The target is the Mth938-like domain-containing protein from Alphaproteobacteria.

Target sequence: MDMTPLIPAGRQIVESYGHRRFRVSGTLHEGSVLVFPDRTLAWPVAEAAGANPENLLTVSEAGRAGAIELLLLGCGLKMTLVPSSLRAALREAGVVIEPMDTGAACRTYNVLMAEGRRVAAALVAVE

Starting binder: DNDDDDDDDDDYKADFAHLESLEDVLYFLMDQLEYFRERIEEIEDEEERREFERIFFIMLRVFLRYIERFRRQQ

This is the structural model for those sequences.
């Protein structure tokens, strides 16, 4: 059975997570990450409550550039409320933010990427 | 002993595109759809629920596409 990747070449795929790391398109990343369609960046956020417009600036920039329209926020093991100020800042950049646990965010990101959607993921590392 | 070379065999897999069979892909997608269905029932804010529903329907379209691939292989 040929299960050739549905995601276009060069696009980032979250392959696995756990033990405070993520494997993204063959590269191991320690700690929390921002996964964009074309690159993955370190994200110095230990808990979802630490997400703010400043440490998500690269997401807003990608939104303004039209590269993404949706940010999946992987909150760790538990969902965290997204402050209205953060939602508003991202919406102003054309980005909708959706919180969910980190595992769900990884899996949903991959499905949306396979559908060709303009999506990024901000993933808080879990054990 | 094909798993004694490192300590990452406990990592959770997130990539469905490298599963070995269409059946495994369908189960993966069904699990994701169920997650969203349950989460949508918990969301009280109407705008937030609608946003999750949009994601749900995108994933549902993906699932139905794989169902068609599976049926063609029958």
């Amino acid at each position: 059975m040929d299960m050739t990747p549905l995601i276009p070449a060069g696009r980032q795929i979250v392959e696995s997570y756990g033990h405070r790391r993520f494997r993204v398109s063959g590269t191991l990343h320690e700690g929390s990450v921002l996964v964009f369609p074309d690159r993955t960046l370190a994200w110095p956020v230990a808990e979802a409550a630490g997400a703010n417009p400043e440490n998500l600036l690269t997401v807003s920039e990608a939104g303004r550039a039209g590269a993404i329209e949706l940010l999946l926020l992987g909150c760790g093991l538990k969902m965290t409320l997204v402050p209205s100020s953060l939602r508003a800042a991202l919406r102003e950049a054309g980005v909708v933010i959706e919180p969910m646990d980190t595992g769900a965010a990884c899996r949903t990101y991959n499905v949306l990427m396979a559908e060709g959607r303009r999506v990024a993921a901000a993933l808080v590392a879990v054990e | 002993d094909n798993d004694d070379d490192d300590d990452d065999d406990d990592d959770y897999k997130a990539d469905f595109a490298h599963l070995e069979s269409l059946e495994d892909v369908l189960y993966f997608l069904m699990d994701q759809l169920e997650y969203f269905r349950e989460r949508i029932e918990e969301i009280e804010d109407e705008e937030e629920r609608r946003e999750f529903e949009r994601i749900f329907f995108i994933m549902l379209r993906v699932f139905l596409r794989y169902i068609e691939r599976f049926r063609r292989q029958q």

All structures and binding effects here were predicted from computer models, not measured.

Checked Asp11Leu/Ala14Val/Gln73Ala in silico; it looked like a big downgrade from the starting binder. Leu11 gave up a salt bridge to target Arg21. Val14 touched more of the target but lost a backbone hydrogen bond to its Asn110, and Ala73 let go of its Met1. Losing those polar links may have outweighed the added packing, though no single change could be blamed.

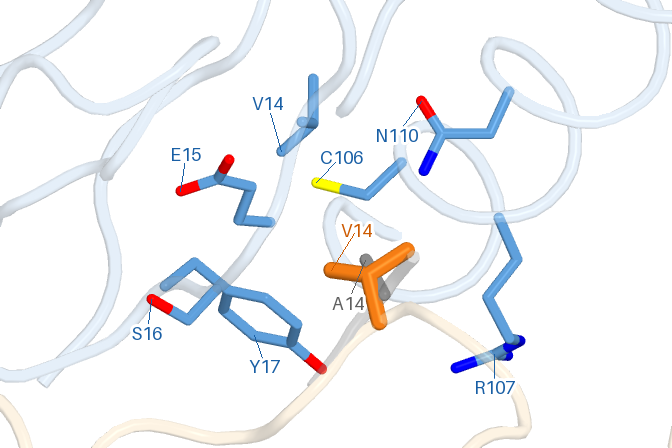
Ala14Val near target Glu15, Cys106 and Asn110, with the old side chain gray, the new one orange and target residues blue. The close-ups each come from a single predicted structure, whose polar contacts are dashed; the description keeps to bonds found in a majority of the models.

His18Tyr/Phe52His/Ile55Phe vs. the running best, still the starting binder: predicted stronger. The binder settled into a different position. In its second helix, Phe55 reached target Leu72, Met100 and Thr108 while keeping Leu70 and Glu98, plausibly filling this largely hydrophobic patch better than isoleucine. His52 traded phenylalanine's packing against target Pro99 and Met100 for hydrogen bonds to Arg87 and Glu98. Tyr18 made no lasting contact. All three changes were carried forward, with the credit unresolved.

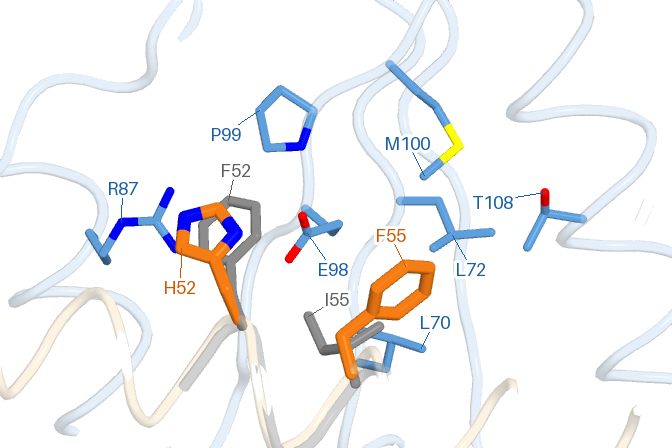
Ile55Phe and Phe52His near target Leu70, Leu72, Arg87, Glu98 and Met100, with the old binder overlaid on the new pose.

The Asp11Val/Glu48Asp/Val62Trp substitutions were predicted to reduce affinity sharply. Val11 lost the salt bridge to target Arg21, and the shorter Asp48 lost the one to target Arg87. Trp62 moved away from target Glu115 toward Leu70, Leu112 and Arg117. The binder shifted too, perhaps to make room for that large ring.

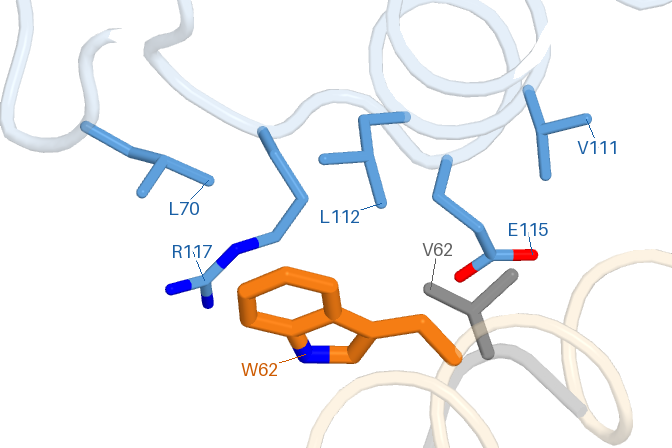
Val62Trp among target Leu70, Leu112, Glu115 and Arg117.

Checked Lys13Gln/Asp15Pro/Glu47Lys in silico; it looked much worse. Gln13 swapped a backbone hydrogen bond to target Arg107 for one to Tyr17, and Pro15 lay against the target's Val14 to Ser16 stretch. Lys47 broke the salt bridge to target Arg91. Proline restricts the backbone and might have forced the loop to rearrange, and the whole binder did move, but the causes were not separable.

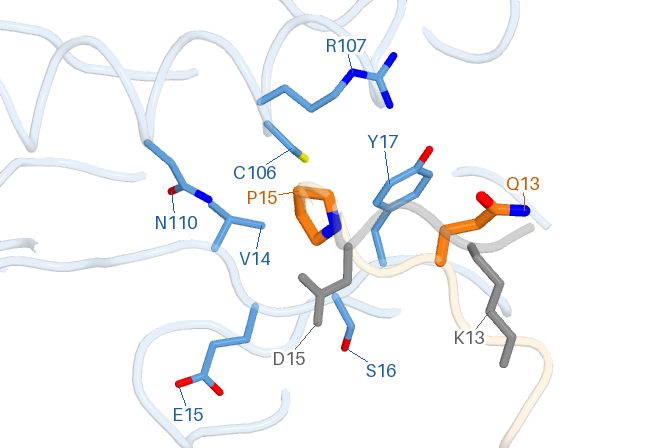
Asp15Pro and Lys13Gln near target Glu15, Ser16, Tyr17 and Arg107, with the old binder overlaid on the new pose.

Arg61Tyr vs. the running best: predicted far weaker. Arg61 had sat near target Arg117, so removing a positive charge might have seemed helpful. Tyr61 found no stable partner, however, and binder Phe28 and Leu29 lost contact with target Thr108 and Val111. The local contacts did not explain so large a drop.

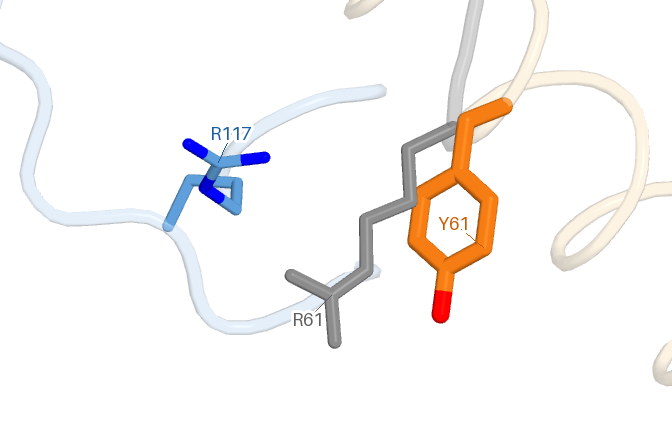
Arg61Tyr and target Arg117.

The Phe28Val substitution greatly reduced predicted affinity. Phe28, in the first helix, had rested against Arg107 and Thr108 on a target helix, and valine only grazed them. The binder's salt bridges from Glu47 to target Arg91 and from Glu51 to target Arg87 also went. A short, branched side chain probably lacked the reach to seat this helix.

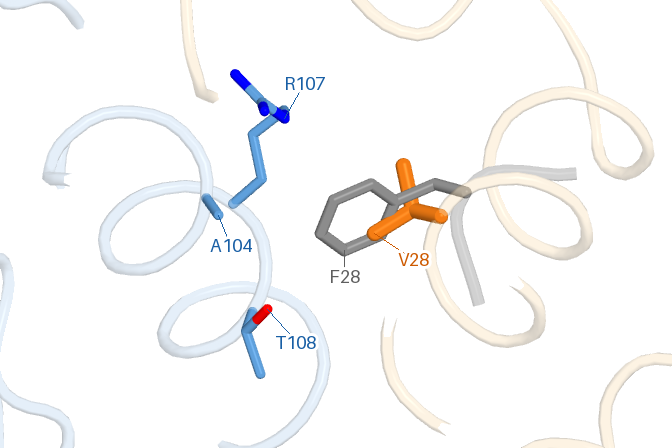
Phe28Val beside target Ala104, Arg107 and Thr108.

Checked Phe16Ser in silico; it looked like an upgrade. Phe16, in the binder's loop, had leaned on target Arg107 and Val111. Ser16 instead hydrogen-bonded to Arg107 through its backbone, and binder Leu19 came in against the same arginine. Removing the ring may have let the loop settle more comfortably. This mutant became the running best.

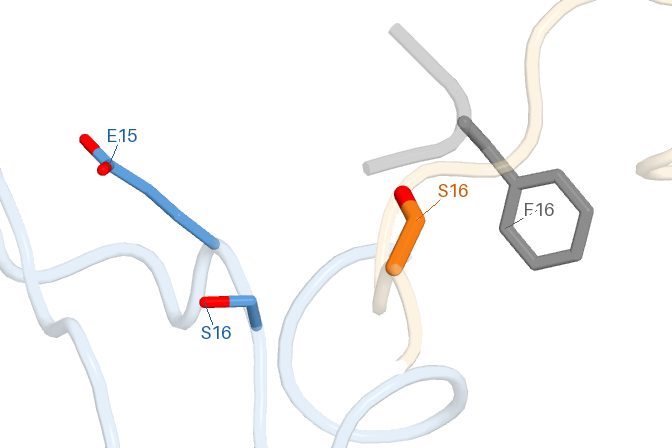
Phe16Ser near target Glu15 and Ser16, with the old binder overlaid on the new pose.

Asp5His/Asp11Leu/Ala14Val vs. the running best: predicted weaker. Position 5 stayed clear of the target, Leu11 just brushed target His19, and position 14 made only glancing contacts before and after. The contacts offered little explanation, although both mutants containing Ala14Val had now fared poorly.

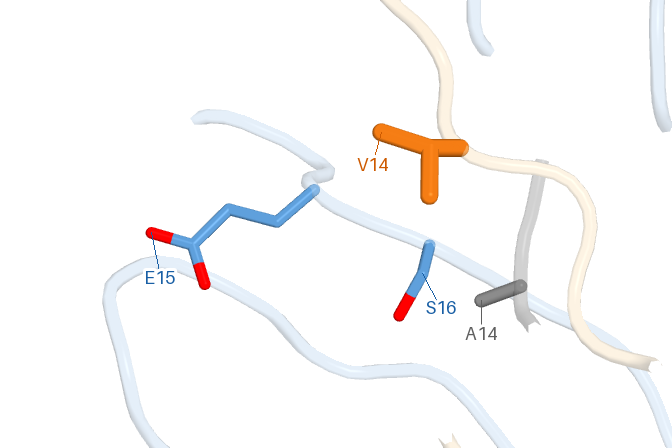
Ala14Val near target Glu15 and Ser16, with the old binder overlaid on the new pose.

The Gln32Phe substitution reduced predicted affinity. Gln32 had only skimmed target Ala104 and Thr108. Phe32 reached target Met100, but binder Phe36 lost its own contact with that methionine. The new ring seemed to compete with a neighbor for a surface that was already covered.

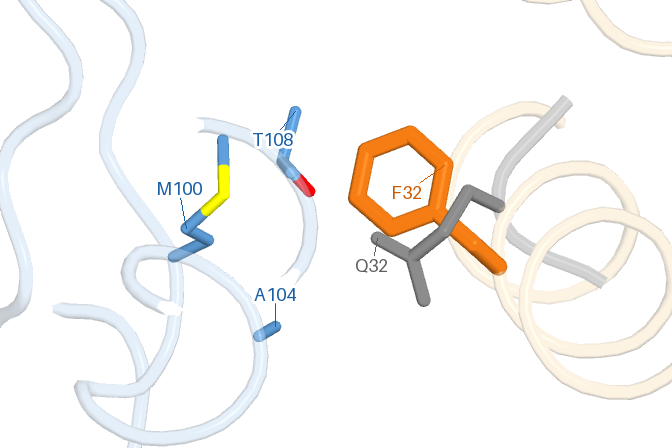
Gln32Phe near target Met100, Ala104 and Thr108.

Checked Tyr12Asp/Ala17Gln/Phe28Arg in silico; it looked like a major downgrade. Ala17 had nestled against target Val14 and Cys106, with backbone hydrogen bonds to Glu15 and Asn110, and Gln17 kept none of this. Asp12 lost target His19, while Arg28 put a positive charge beside target Arg107. Either a dislodged loop or charge repulsion could have contributed.

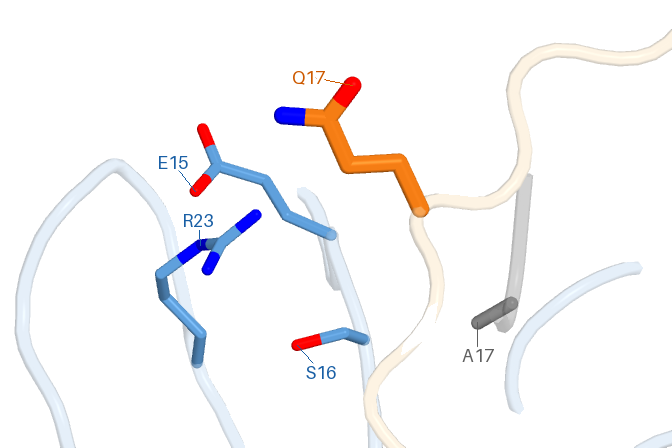
Ala17Gln with target Glu15, Ser16 and Arg23, with the old binder overlaid on the new pose.

Tyr35Leu/Glu47Lys/Arg61Lys vs. the running best: predicted equivalent, so it was not adopted. Leu35 gave up only a faint contact with target Met79. Lys47 replaced the salt bridge to target Arg91 with a like-charge pairing, suggesting that the bridge was dispensable. Lys61 had no lasting partner, just like Tyr61 earlier, so that position may simply prefer a flexible, positive side chain.

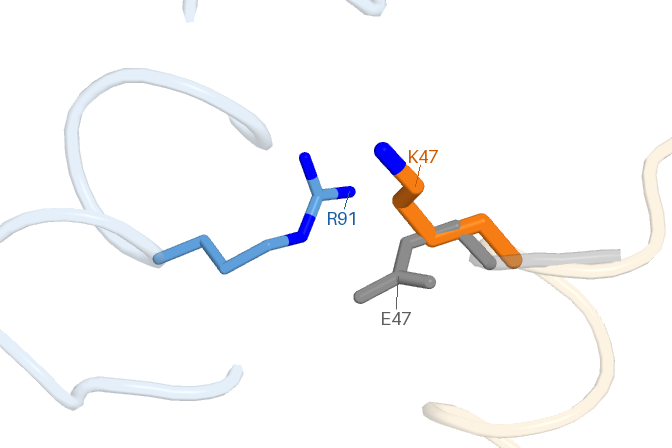
Glu47Lys beside target Arg91.

The Asp11Leu substitution was predicted to be neutral for affinity. Neither residue engaged the target in this pose. That pointed to Asp5His, Ala14Val or the combination as the source of the loss with Asp5His/Asp11Leu/Ala14Val.

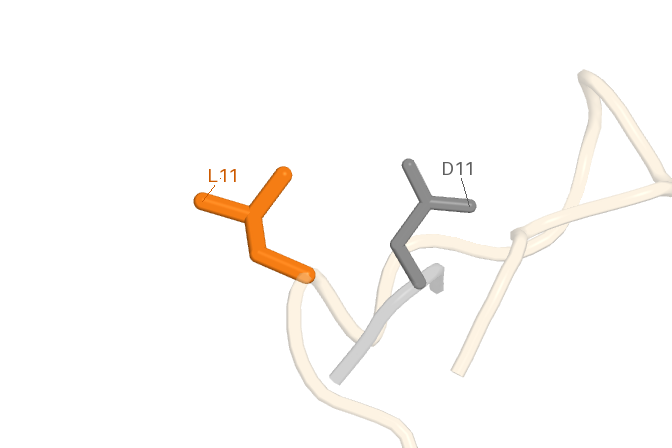
Asp11Leu, with the old binder overlaid on the new pose and no target residue close enough to draw.

Checked Arg39Leu in silico; it looked far worse. Arg39 had lain against target Met79, whereas leucine only brushed Met79, Leu81 and Glu98. Along the same helix, binder Phe28, Leu29 and Phe36 lost contacts with target Thr108, Val111 and Met100. Arginine's length, and possibly its charge near target Glu98, may have helped hold the helix in place.

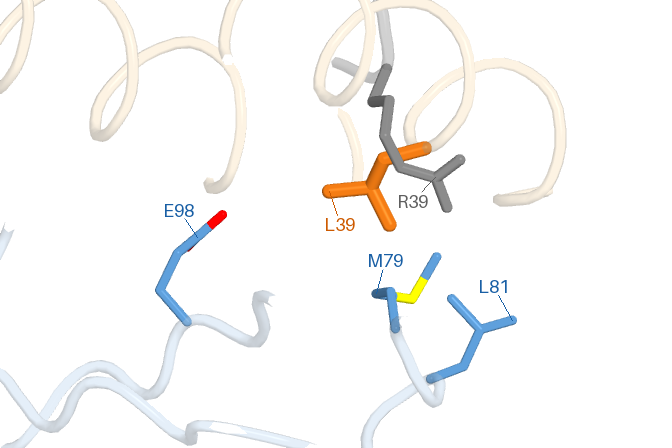
Arg39Leu near target Met79, Leu81 and Glu98.

Asp3Leu vs. the running best: predicted equivalent. This position in the acidic tail stayed off the target either way. A salt bridge appeared between binder Arg39 and target Glu98, with no evident benefit.

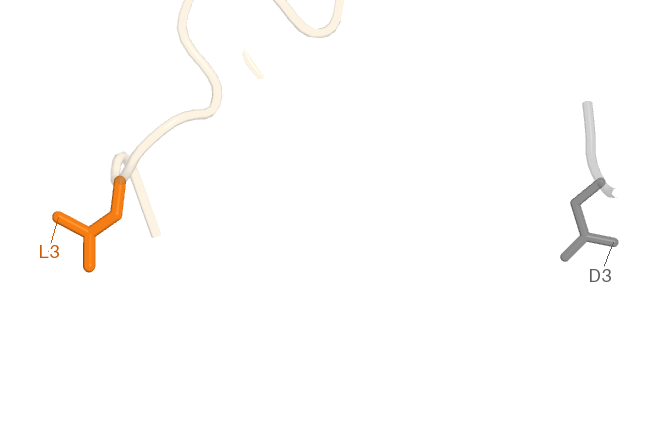
Asp3Leu, with the old binder overlaid on the new pose and no target residue within drawing range.

The Tyr35Trp/Arg54Leu/Val62Gly substitutions cut predicted affinity substantially. Trp35 made fuller contact with target Met79, and position 54 remained marginal to target Val96. Gly62 lost valine's packing against target Glu115, and the first helix again lost several hydrophobic contacts. Glycine tends to destabilize helices, making it a plausible but unproven cause.

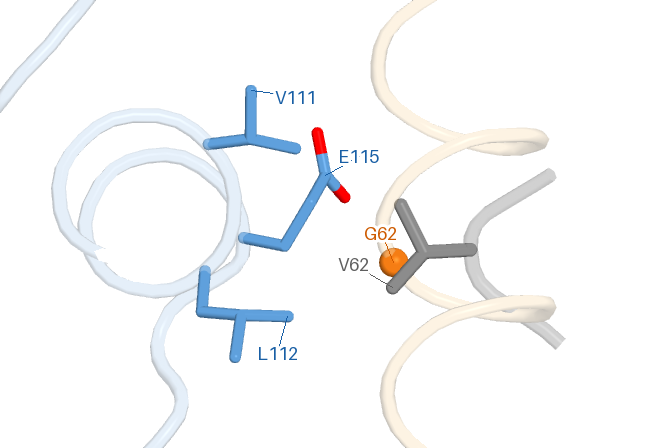
Val62Gly near target Val111, Leu112 and Glu115.

Checked Val25Thr in silico; it looked like a wash. Threonine has nearly valine's shape but is more polar, and its contact with target Val111 was lighter. That contact apparently had some slack.

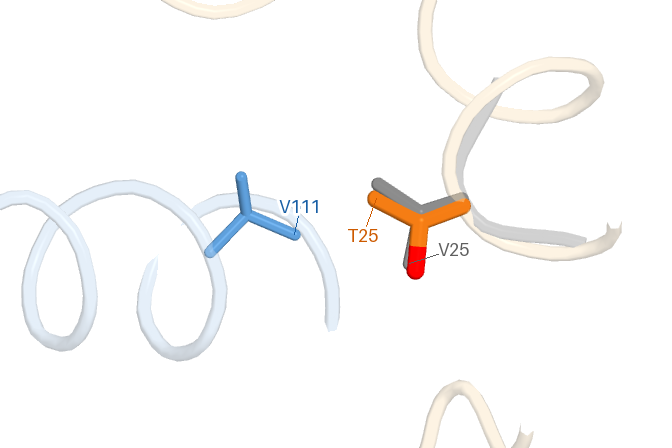
Val25Thr beside target Val111.

Tyr12Leu/Gln32Ile/His52Trp vs. the running best: predicted much weaker. Leu12 lost target His19, and Ile32 only skimmed target Thr108. Trp52 gave up histidine's hydrogen bonds to target Arg87 and Glu98, and neighboring binder Glu51 lost its salt bridge to Arg87. A bulky ring probably suited this charged spot poorly, though the other changes could share the blame.

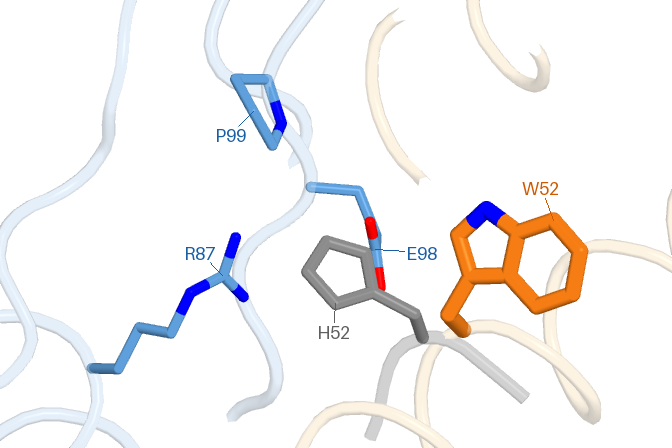
His52Trp near target Arg87, Glu98 and Pro99.

The Phe28Leu/Glu47Arg/Arg65Ile substitutions left predicted affinity about the same. Leu28 retained contact with target Arg107, though not Ala104 or Thr108, so leucine may have had enough reach where valine did not. Arg47 and Ile65 gave up salt bridges to target Arg91 and Glu115, suggesting that neither was essential.

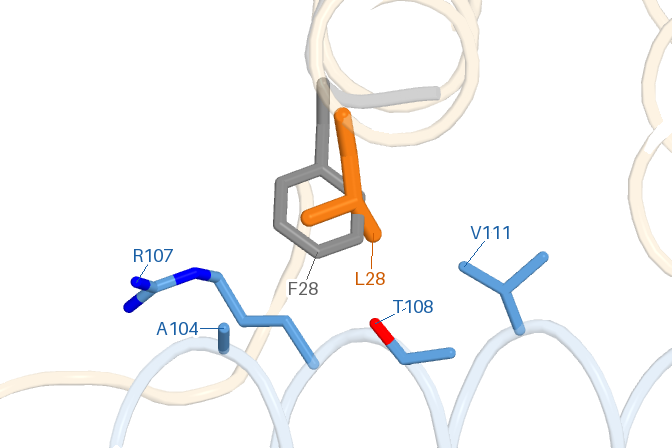
Phe28Leu near target Ala104, Arg107, Thr108 and Val111.

Checked Glu51Asp in silico; it looked like an even trade and was not kept. The shorter acid still formed salt bridges with target Arg87 and Arg91 and touched Val96. Charge seemed to matter more than length here.

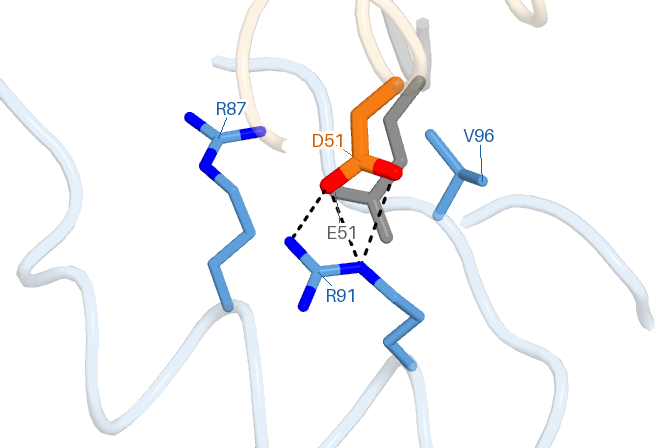
Glu51Asp near target Arg87, Arg91 and Val96.

The best design overall carried Phe16Ser/His18Tyr/Phe52His/Ile55Phe. It was predicted to bind far better than the starting binder, with a confidently modelled interface.

Final binder: DNDDDDDDDDDYKADSAYLESLEDVLYFLMDQLEYFRERIEEIEDEEERREHERFFFIMLRVFLRYIERFRRQQ

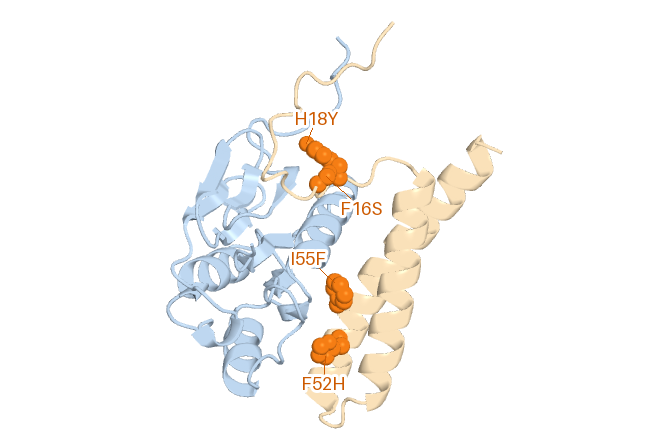
The final complex, with the target pale blue, the binder pale orange and side chains that differ from the start shown as orange spheres.

The predictions favored a hydrophobic center, with binder Phe55 against target Leu70, Leu72 and Met100, Phe36 on Met100, and Leu29 on Val111. Binder position 28 needed a sizable nonpolar side chain against target Arg107: phenylalanine, or apparently leucine. Beside that center, the models favored His52 between target Arg87 and Glu98, acids at binder positions 48 and 51 facing the target's arginines, and a long Arg39 at target Met79. In the binder's loop, they favored small residues, with Ser16 and Ala17 making backbone hydrogen bonds to the target. The support for positions 17, 48, 52 and 55 came only from combined changes, and that for 29 and 36 only from contacts.

The clearest changes to avoid, each predicted to hurt on its own, were valine at binder position 28, phenylalanine at 32, leucine at 39 and tyrosine at 61. Replacing binder Tyr12, Ala14 or Val62 also looked risky, though these were never changed alone. Binder positions 3, 11, 25, 47 and 65 appeared more forgiving.